# Designing a minibinder against inositol-1-monophosphatase

The target was inositol-1-monophosphatase from Acidobacteriota, possibly a single domain of it.

Target sequence: MFNVTLGLERAGELVAGVIYDPIRQELFTAERGAGAYLNNRRIRVSDVQQLGDSLASTGFPSRKRHHNVNIHFYYQLAMASHGVRRTGSAAIDLAYVACGRLDFFWEFGLKPWDMAAGSLIVQEAGGRVSDMKGAPHSVTGSEHLLADNGALHGQVLEIFDEIFHGQFRATMPSIG

Starting binder: GVLDVVYINRLDEDGDRISITAEYNDDGTVTVYVQYNDDDEVEVYTIEVESLSDFLDFFIEVLLQ

Backbone model:
Amino acid sequence: MFNVTLGLERAGELVAGVIYDPIRQELFTAERGAGAYLNNRRIRVSDVQQLGDSLASTGFPSRKRHHNVNIHFYYQLAMASHGVRRTGSAAIDLAYVACGRLDFFWEFGLKPWDMAAGSLIVQEAGGRVSDMKGAPHSVTGSEHLLADNGALHGQVLEIFDEIFHGQFRATMPSIG
Amino acid sequence: GVLDVVYINRLDEDGDRISITAEYNDDGTVTVYVQYNDDDEVEVYTIEVESLSDFLDFFIEVLLQ
Repeated sequence: MFNVTLGLERAGELVAGVIYDPIRQELFTAERGAGAYLNNRRIRVSDVQQLGDSLASTGFPSRKRHHNVNIHFYYQLAMASHGVRRTGSAAIDLAYVACGRLDFFWEFGLKPWDMAAGSLIVQEAGGRVSDMKGAPHSVTGSEHLLADNGALHGQVLEIFDEIFHGQFRATMPSIG
Repeated sequence: GVLDVVYINRLDEDGDRISITAEYNDDGTVTVYVQYNDDDEVEVYTIEVESLSDFLDFFIEVLLQ
């Protein structure tokens, strides 16, 4: 999806973020401590409380197809959630979590410019951002990210932790 | 107490990407790293700016053309 992003860091902290979709004419903004906005209207994350009711998004690095560990995560979360989307832009996925169009987002292999603006916008919309192991997220130090509505944070991390330890809730379905 | 880093990114519908990292230096210059798509070489520039607002407005206007 077409977009332009800008993330501003001062003294090691994200202080401003912008994500603009010129096709939809949607401007997502946040300043630290001032909330998150879509076209000057205040936005907040969704209030979905159960993983089984949730809509998520993720993406795959095209150059790492043969070593793409996210396939294990995709299958488990697709089975545990109401559905998983793939928009093709981490920035747009983060903006959509912030405005409640998605309930959570995860991805591996992100760069600082993929995460900076969207991380602040999600946080200012009342959401939660961490790495996929629940550690504090760092724009320069973390290469994977979980962003969610807060209510789902623990439920998603529990499944992630199981997968990181080779444990899978959903088994391979029988070919019928 | 000044800006450390600005991250700027443009992704178009064809999947072409321009990624900019701008780092503020102690001498009042800004080092700008420009990368086209993930595989391209990184171009490096040093520029002088008088205000962050003017710098950001310029890049936003260029990226939205």

Every structure and outcome here was predicted by computation, and none was measured.

## Along the binder's first strand

The first step, R10N, replaced a first-strand arginine that lay against the target's F2 and V4. Predicted affinity decreased, so the starting binder remained the working design. Asparagine kept V4 but lost F2, perhaps because it was too short to span both.

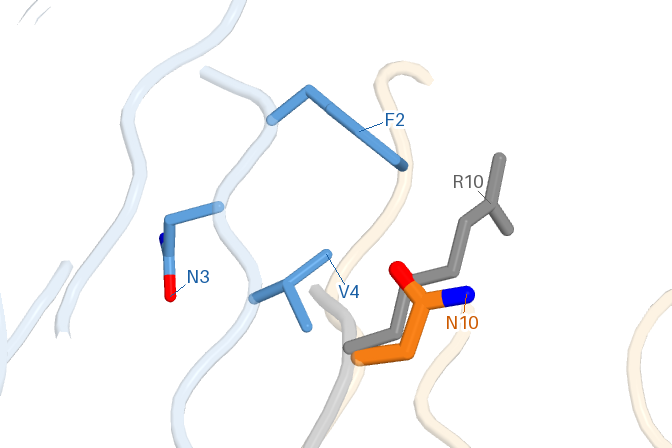
R10N beside the target's F2, N3 and V4, with the old side chain gray, the new one orange and the target blue. These views use one predicted model apiece and draw its polar contacts as dashes; the discussion ignores those that don't recur across predictions.

Next, D4L removed an aspartate that touched the target's R10 and hydrogen-bonded to the backbone of its E9, A11 and G12. The variant ranked about the same and was set aside. Leucine lost those bonds but rested on the target's L8 and R10, so nonpolar contact may have compensated.

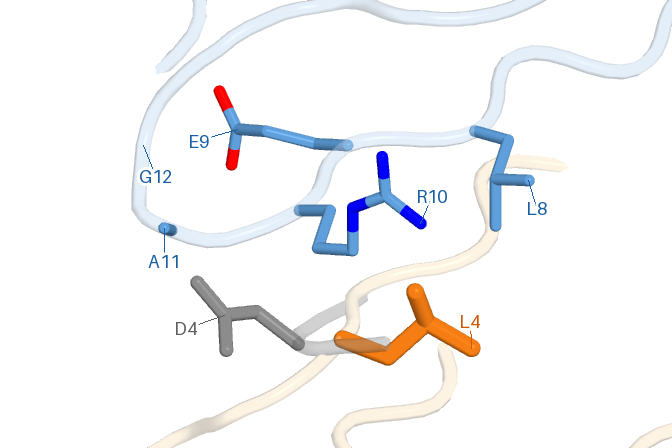
D4L with the target's L8, E9, R10, A11 and G12.

The third step combined G1D, R10K and S19F. The binder's G1 had grazed the target's R10, its own R10 had contacted F2 and V4, and its S19 had hydrogen-bonded to W113. Predicted affinity held level, and none was kept. The aspartate found no lasting partner, lysine retained only V4, and phenylalanine lay against W113 without the hydrogen bond. Gains and losses may have cancelled.

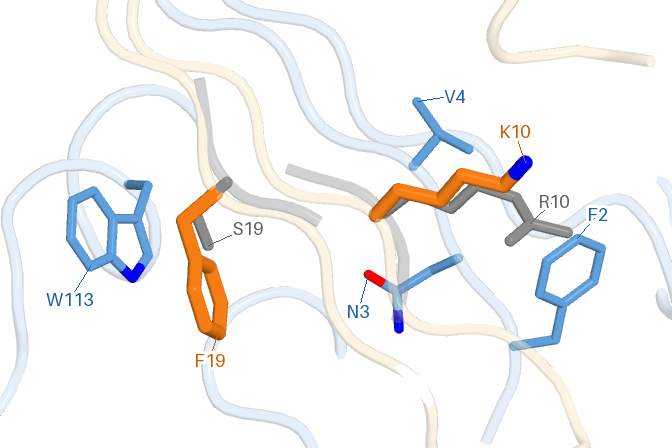
R10K and S19F near the target's F2, V4 and W113.

L11I altered a leucine that touched the target's S89 and paired through its backbone with N3. This was a better predicted binder and became the working design. Isoleucine kept the pairing but lost S89. The binder's D4 also traded backbone bonds for a salt bridge to the target's R10, as it had in the first and third steps without a net benefit. A likelier explanation is that isoleucine, branched at its beta carbon, favors a strand conformation.

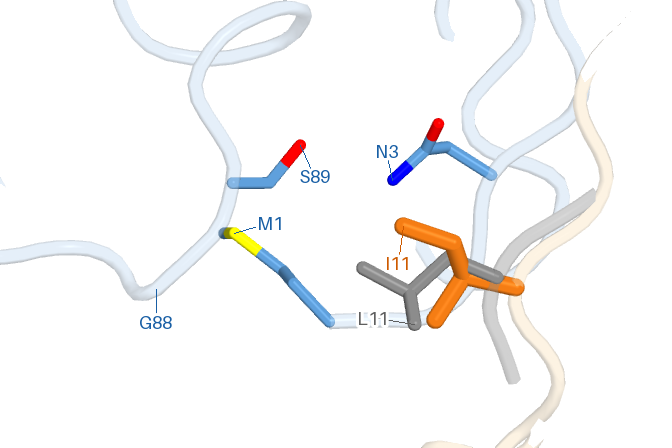
L11I among the target's M1, N3, G88 and S89.

## Around the target's W113 and the neighboring strand

V6N, Y7F and E13V came together. The binder's V6 had touched the target's L6, and its E13 had touched F2 and I23. Its Y7 had paired with the backbone of G7, hydrogen-bonded to E9 and nestled against P112, W113, A116 and V139. The variant ranked far worse and could not be placed reliably on the target. Losing the tyrosine hydroxyl or putting a polar amide beside L6 might have mattered, but neither was tested alone.

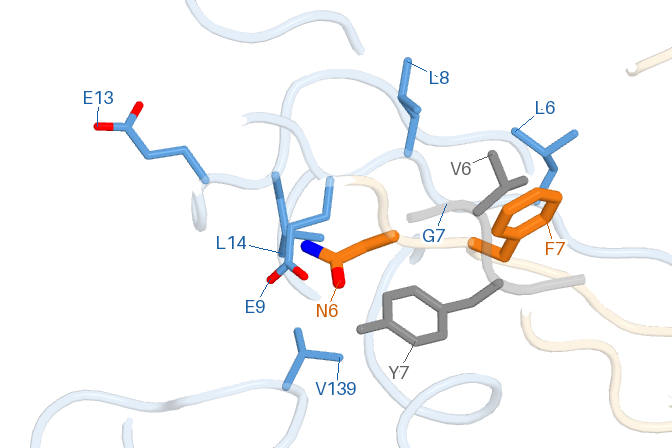
Y7F and V6N laid onto the earlier pose, near the target's L6, G7, L8, E9 and V139.

The sixth step paired D4N, at the salt bridge to the target's R10, with Y7K, at the tyrosine beside W113. Predicted affinity decreased sharply, and no trustworthy binding arrangement emerged. Since position 4 had earlier tolerated losing its charge, suspicion fell on lysine, a charged, flexible chain where a ring had met largely nonpolar residues.

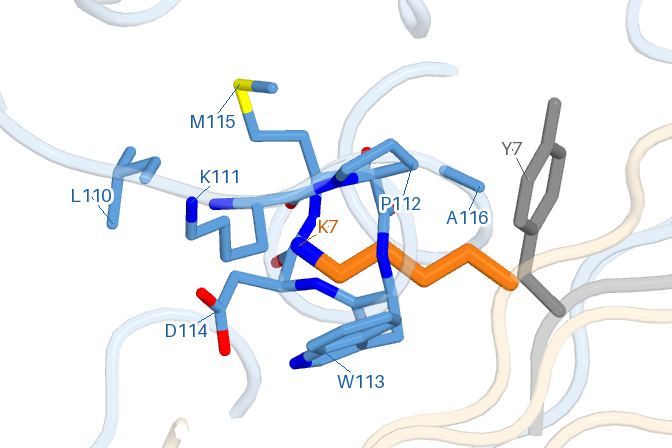
Y7K laid onto the earlier pose, near the target's P112, W113, D114 and A116.

R10M, D12G and S19W changed binder residues that had, respectively, contacted F2 and V4, brushed F2, and hydrogen-bonded to W113. The result was expected to be a much weaker binder. Methionine kept only V4, and tryptophan touched W113 without a hydrogen bond. The binder's Q35, I60 and L64 lost contact with W113, L6 and V4, respectively. The bulky tryptophan may have displaced the binder, or glycine may have loosened its strand.

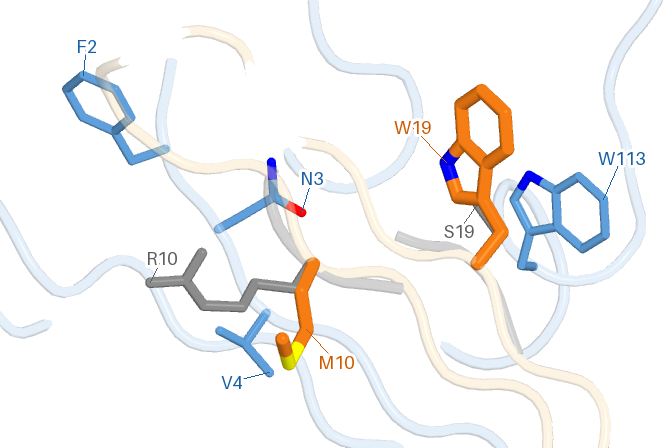
R10M and S19W with the target's F2, V4 and W113.

In the eighth step, D4F replaced the aspartate beside the target's L8 and R10, while Q35I replaced a third-strand glutamine resting on W113. This was a far poorer predicted binder, with its position on the target left uncertain. There were thus no dependable contacts to show which substitution was responsible.

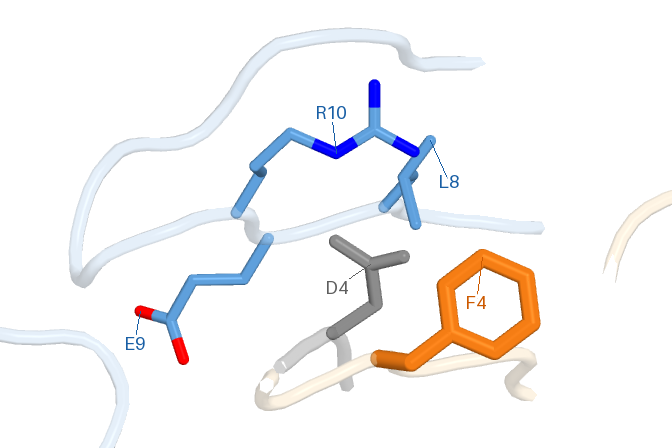
D4F laid onto the earlier pose, beside the target's L8, E9 and R10.

## The loop and the paired strands

E13F changed the binder's loop glutamate, which lay against F2 and I23. Predicted affinity was essentially unchanged, and glutamate stayed. Phenylalanine contacted only I23, so the ring apparently gained little at this edge of the site.

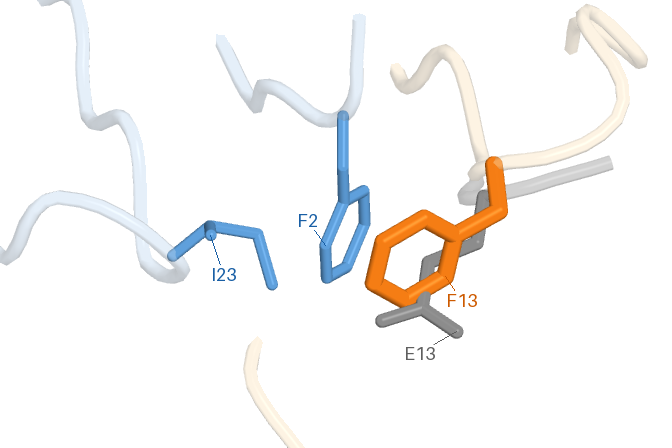
E13F beside the target's F2 and I23.

V5S replaced a valine whose backbone hydrogen-bonded to the target's E9. The variant ranked worse and was dropped. Serine preserved that bond, but the binder's D4 reverted from its salt bridge to backbone bonds, V6 left the target's L6, and the binder's R10 left F2. Serine lacks valine's branching and may have held the strand less firmly.

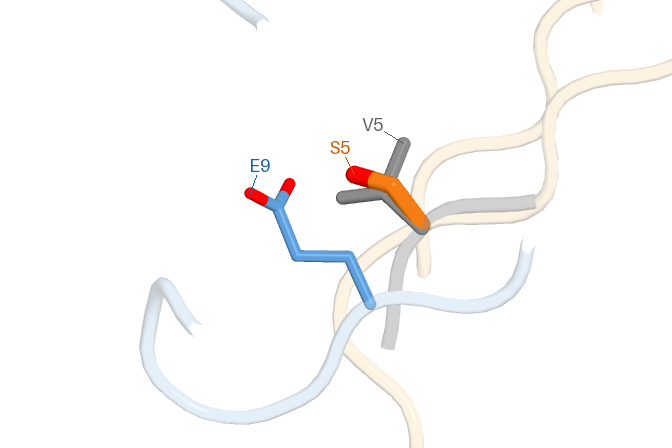
V5S opposite the target's E9.

The eleventh step, D4E with R17K, involved the binder's salt bridges to the target's R10 and D114. It was expected to bind about as well and was not adopted. Both bridges survived, suggesting that these pairings depended more on charge than on exact shape.

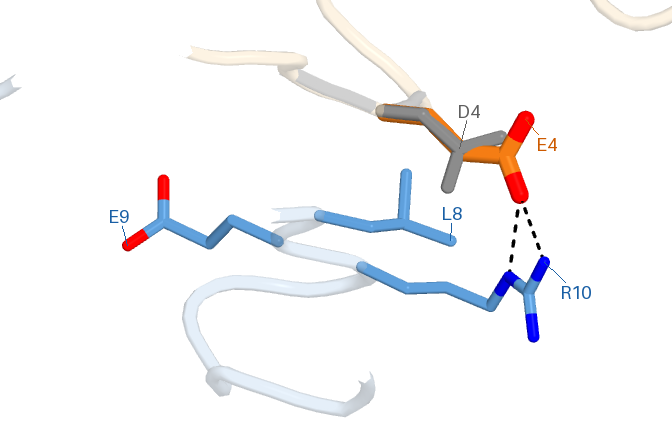
D4E with the target's L8, E9 and R10.

V5T, V6A and Q35T then changed binder residues that had paired with E9, touched L6 and rested on W113, respectively. Predicted affinity increased, and all three entered the working design. The threonines preserved their predecessors' contacts, while alanine only skimmed the target's L6, G7 and L8. Threonine, unlike serine, retains the branching that suits a strand, but the contacts did not explain the gain or single out a substitution.

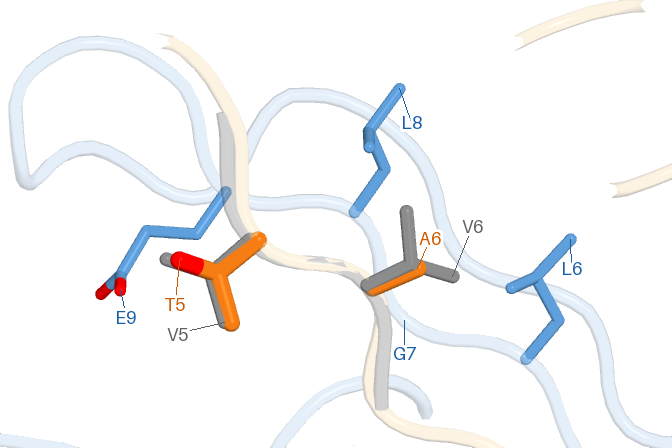
V5T and V6A along the target's L6, G7, L8 and E9.

## The binder's helix and the flanks of the site

S19K and I60A removed the binder's serine hydrogen bond to W113 and shortened a helix residue touching the target's L6. The variant ranked much worse, and its placement was unreliable. Lysine may have fitted poorly beside the tryptophan, or alanine may have left a gap at L6.

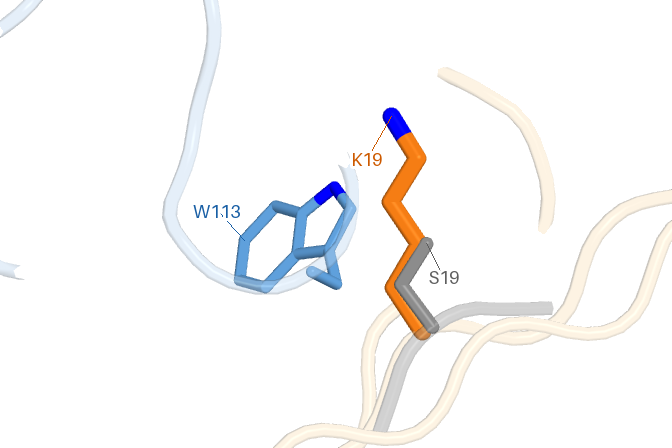
S19K laid onto the earlier pose, beside the target's W113.

E13Q neutralized the binder's loop glutamate, which by then contacted only F2. The ranking hardly moved, and the working design stood. Glutamine reached both F2 and I23, again suggesting that this position needed no charge.

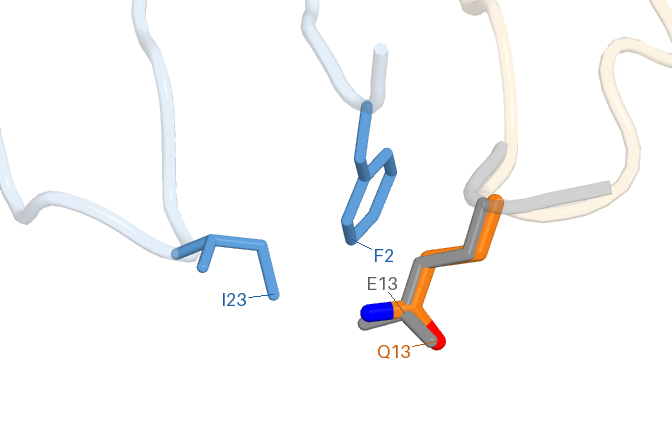
E13Q with the target's F2 and I23.

D4Y and F59A replaced the aspartate bridging to the target's R10 and a helix phenylalanine with no persistent target contact. The variant was expected to be a stronger binder, and both were kept. Tyrosine gave up the salt bridge but lay against the target's L8 and R10, while alanine grazed L6. The binder's L56 gained L8 and its L63 gained T5 and L6, although its R10 lost F2. A smaller residue at 59 may have let the helix settle closer, but the two substitutions were not tested separately.

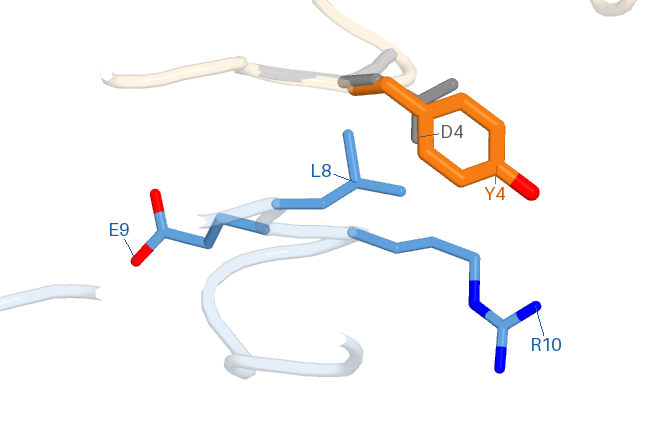
D4Y beside the target's L8, E9 and R10.

## What the target wants from a binder

The best design carried D4Y, V5T, V6A, L11I, Q35T and F59A. It ranked far better than the start, with a confidently predicted interface.

Final binder: GVLYTAYINRIDEDGDRISITAEYNDDGTVTVYVTYNDDDEVEVYTIEVESLSDFLDFAIEVLLQ

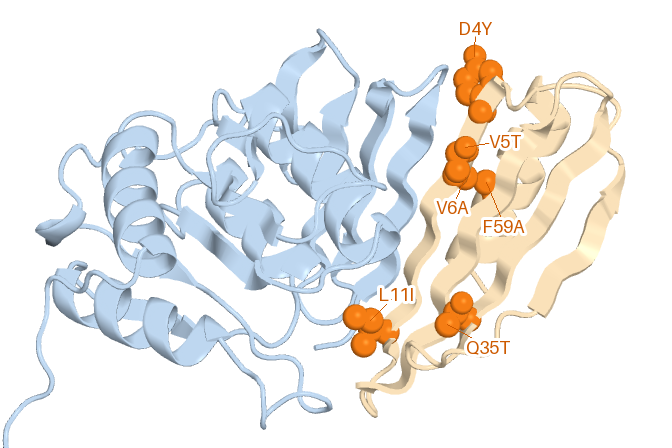
The final complex, with the target pale blue, the binder pale orange and the side chains changed from the start as orange spheres.

The predictions favored a binder strand pairing through positions 5, 7, 9 and 11 with the target's E9, G7, T5 and N3. Beta-branched residues suited positions 5 and 11. The binder's Y7 appeared central, with its ring against P112, W113, A116 and V139 and its hydroxyl available to E9. Its N9, S19 and T35 surrounded W113, and a positive charge at 17 met D114. Nonpolar binder residues I8, L56 and L63 covered the target's V4, L6 and L8. Position 4 accepted acidic residues, leucine or tyrosine, and position 13 tolerated glutamine or phenylalanine.

The predictions disfavored serine at binder position 5 and asparagine at 10. Replacing Y7, introducing lysine or tryptophan at 19, shortening I60 and placing isoleucine at 35 all accompanied large predicted losses. Each came with other substitutions, so these remained cautions rather than isolated effects.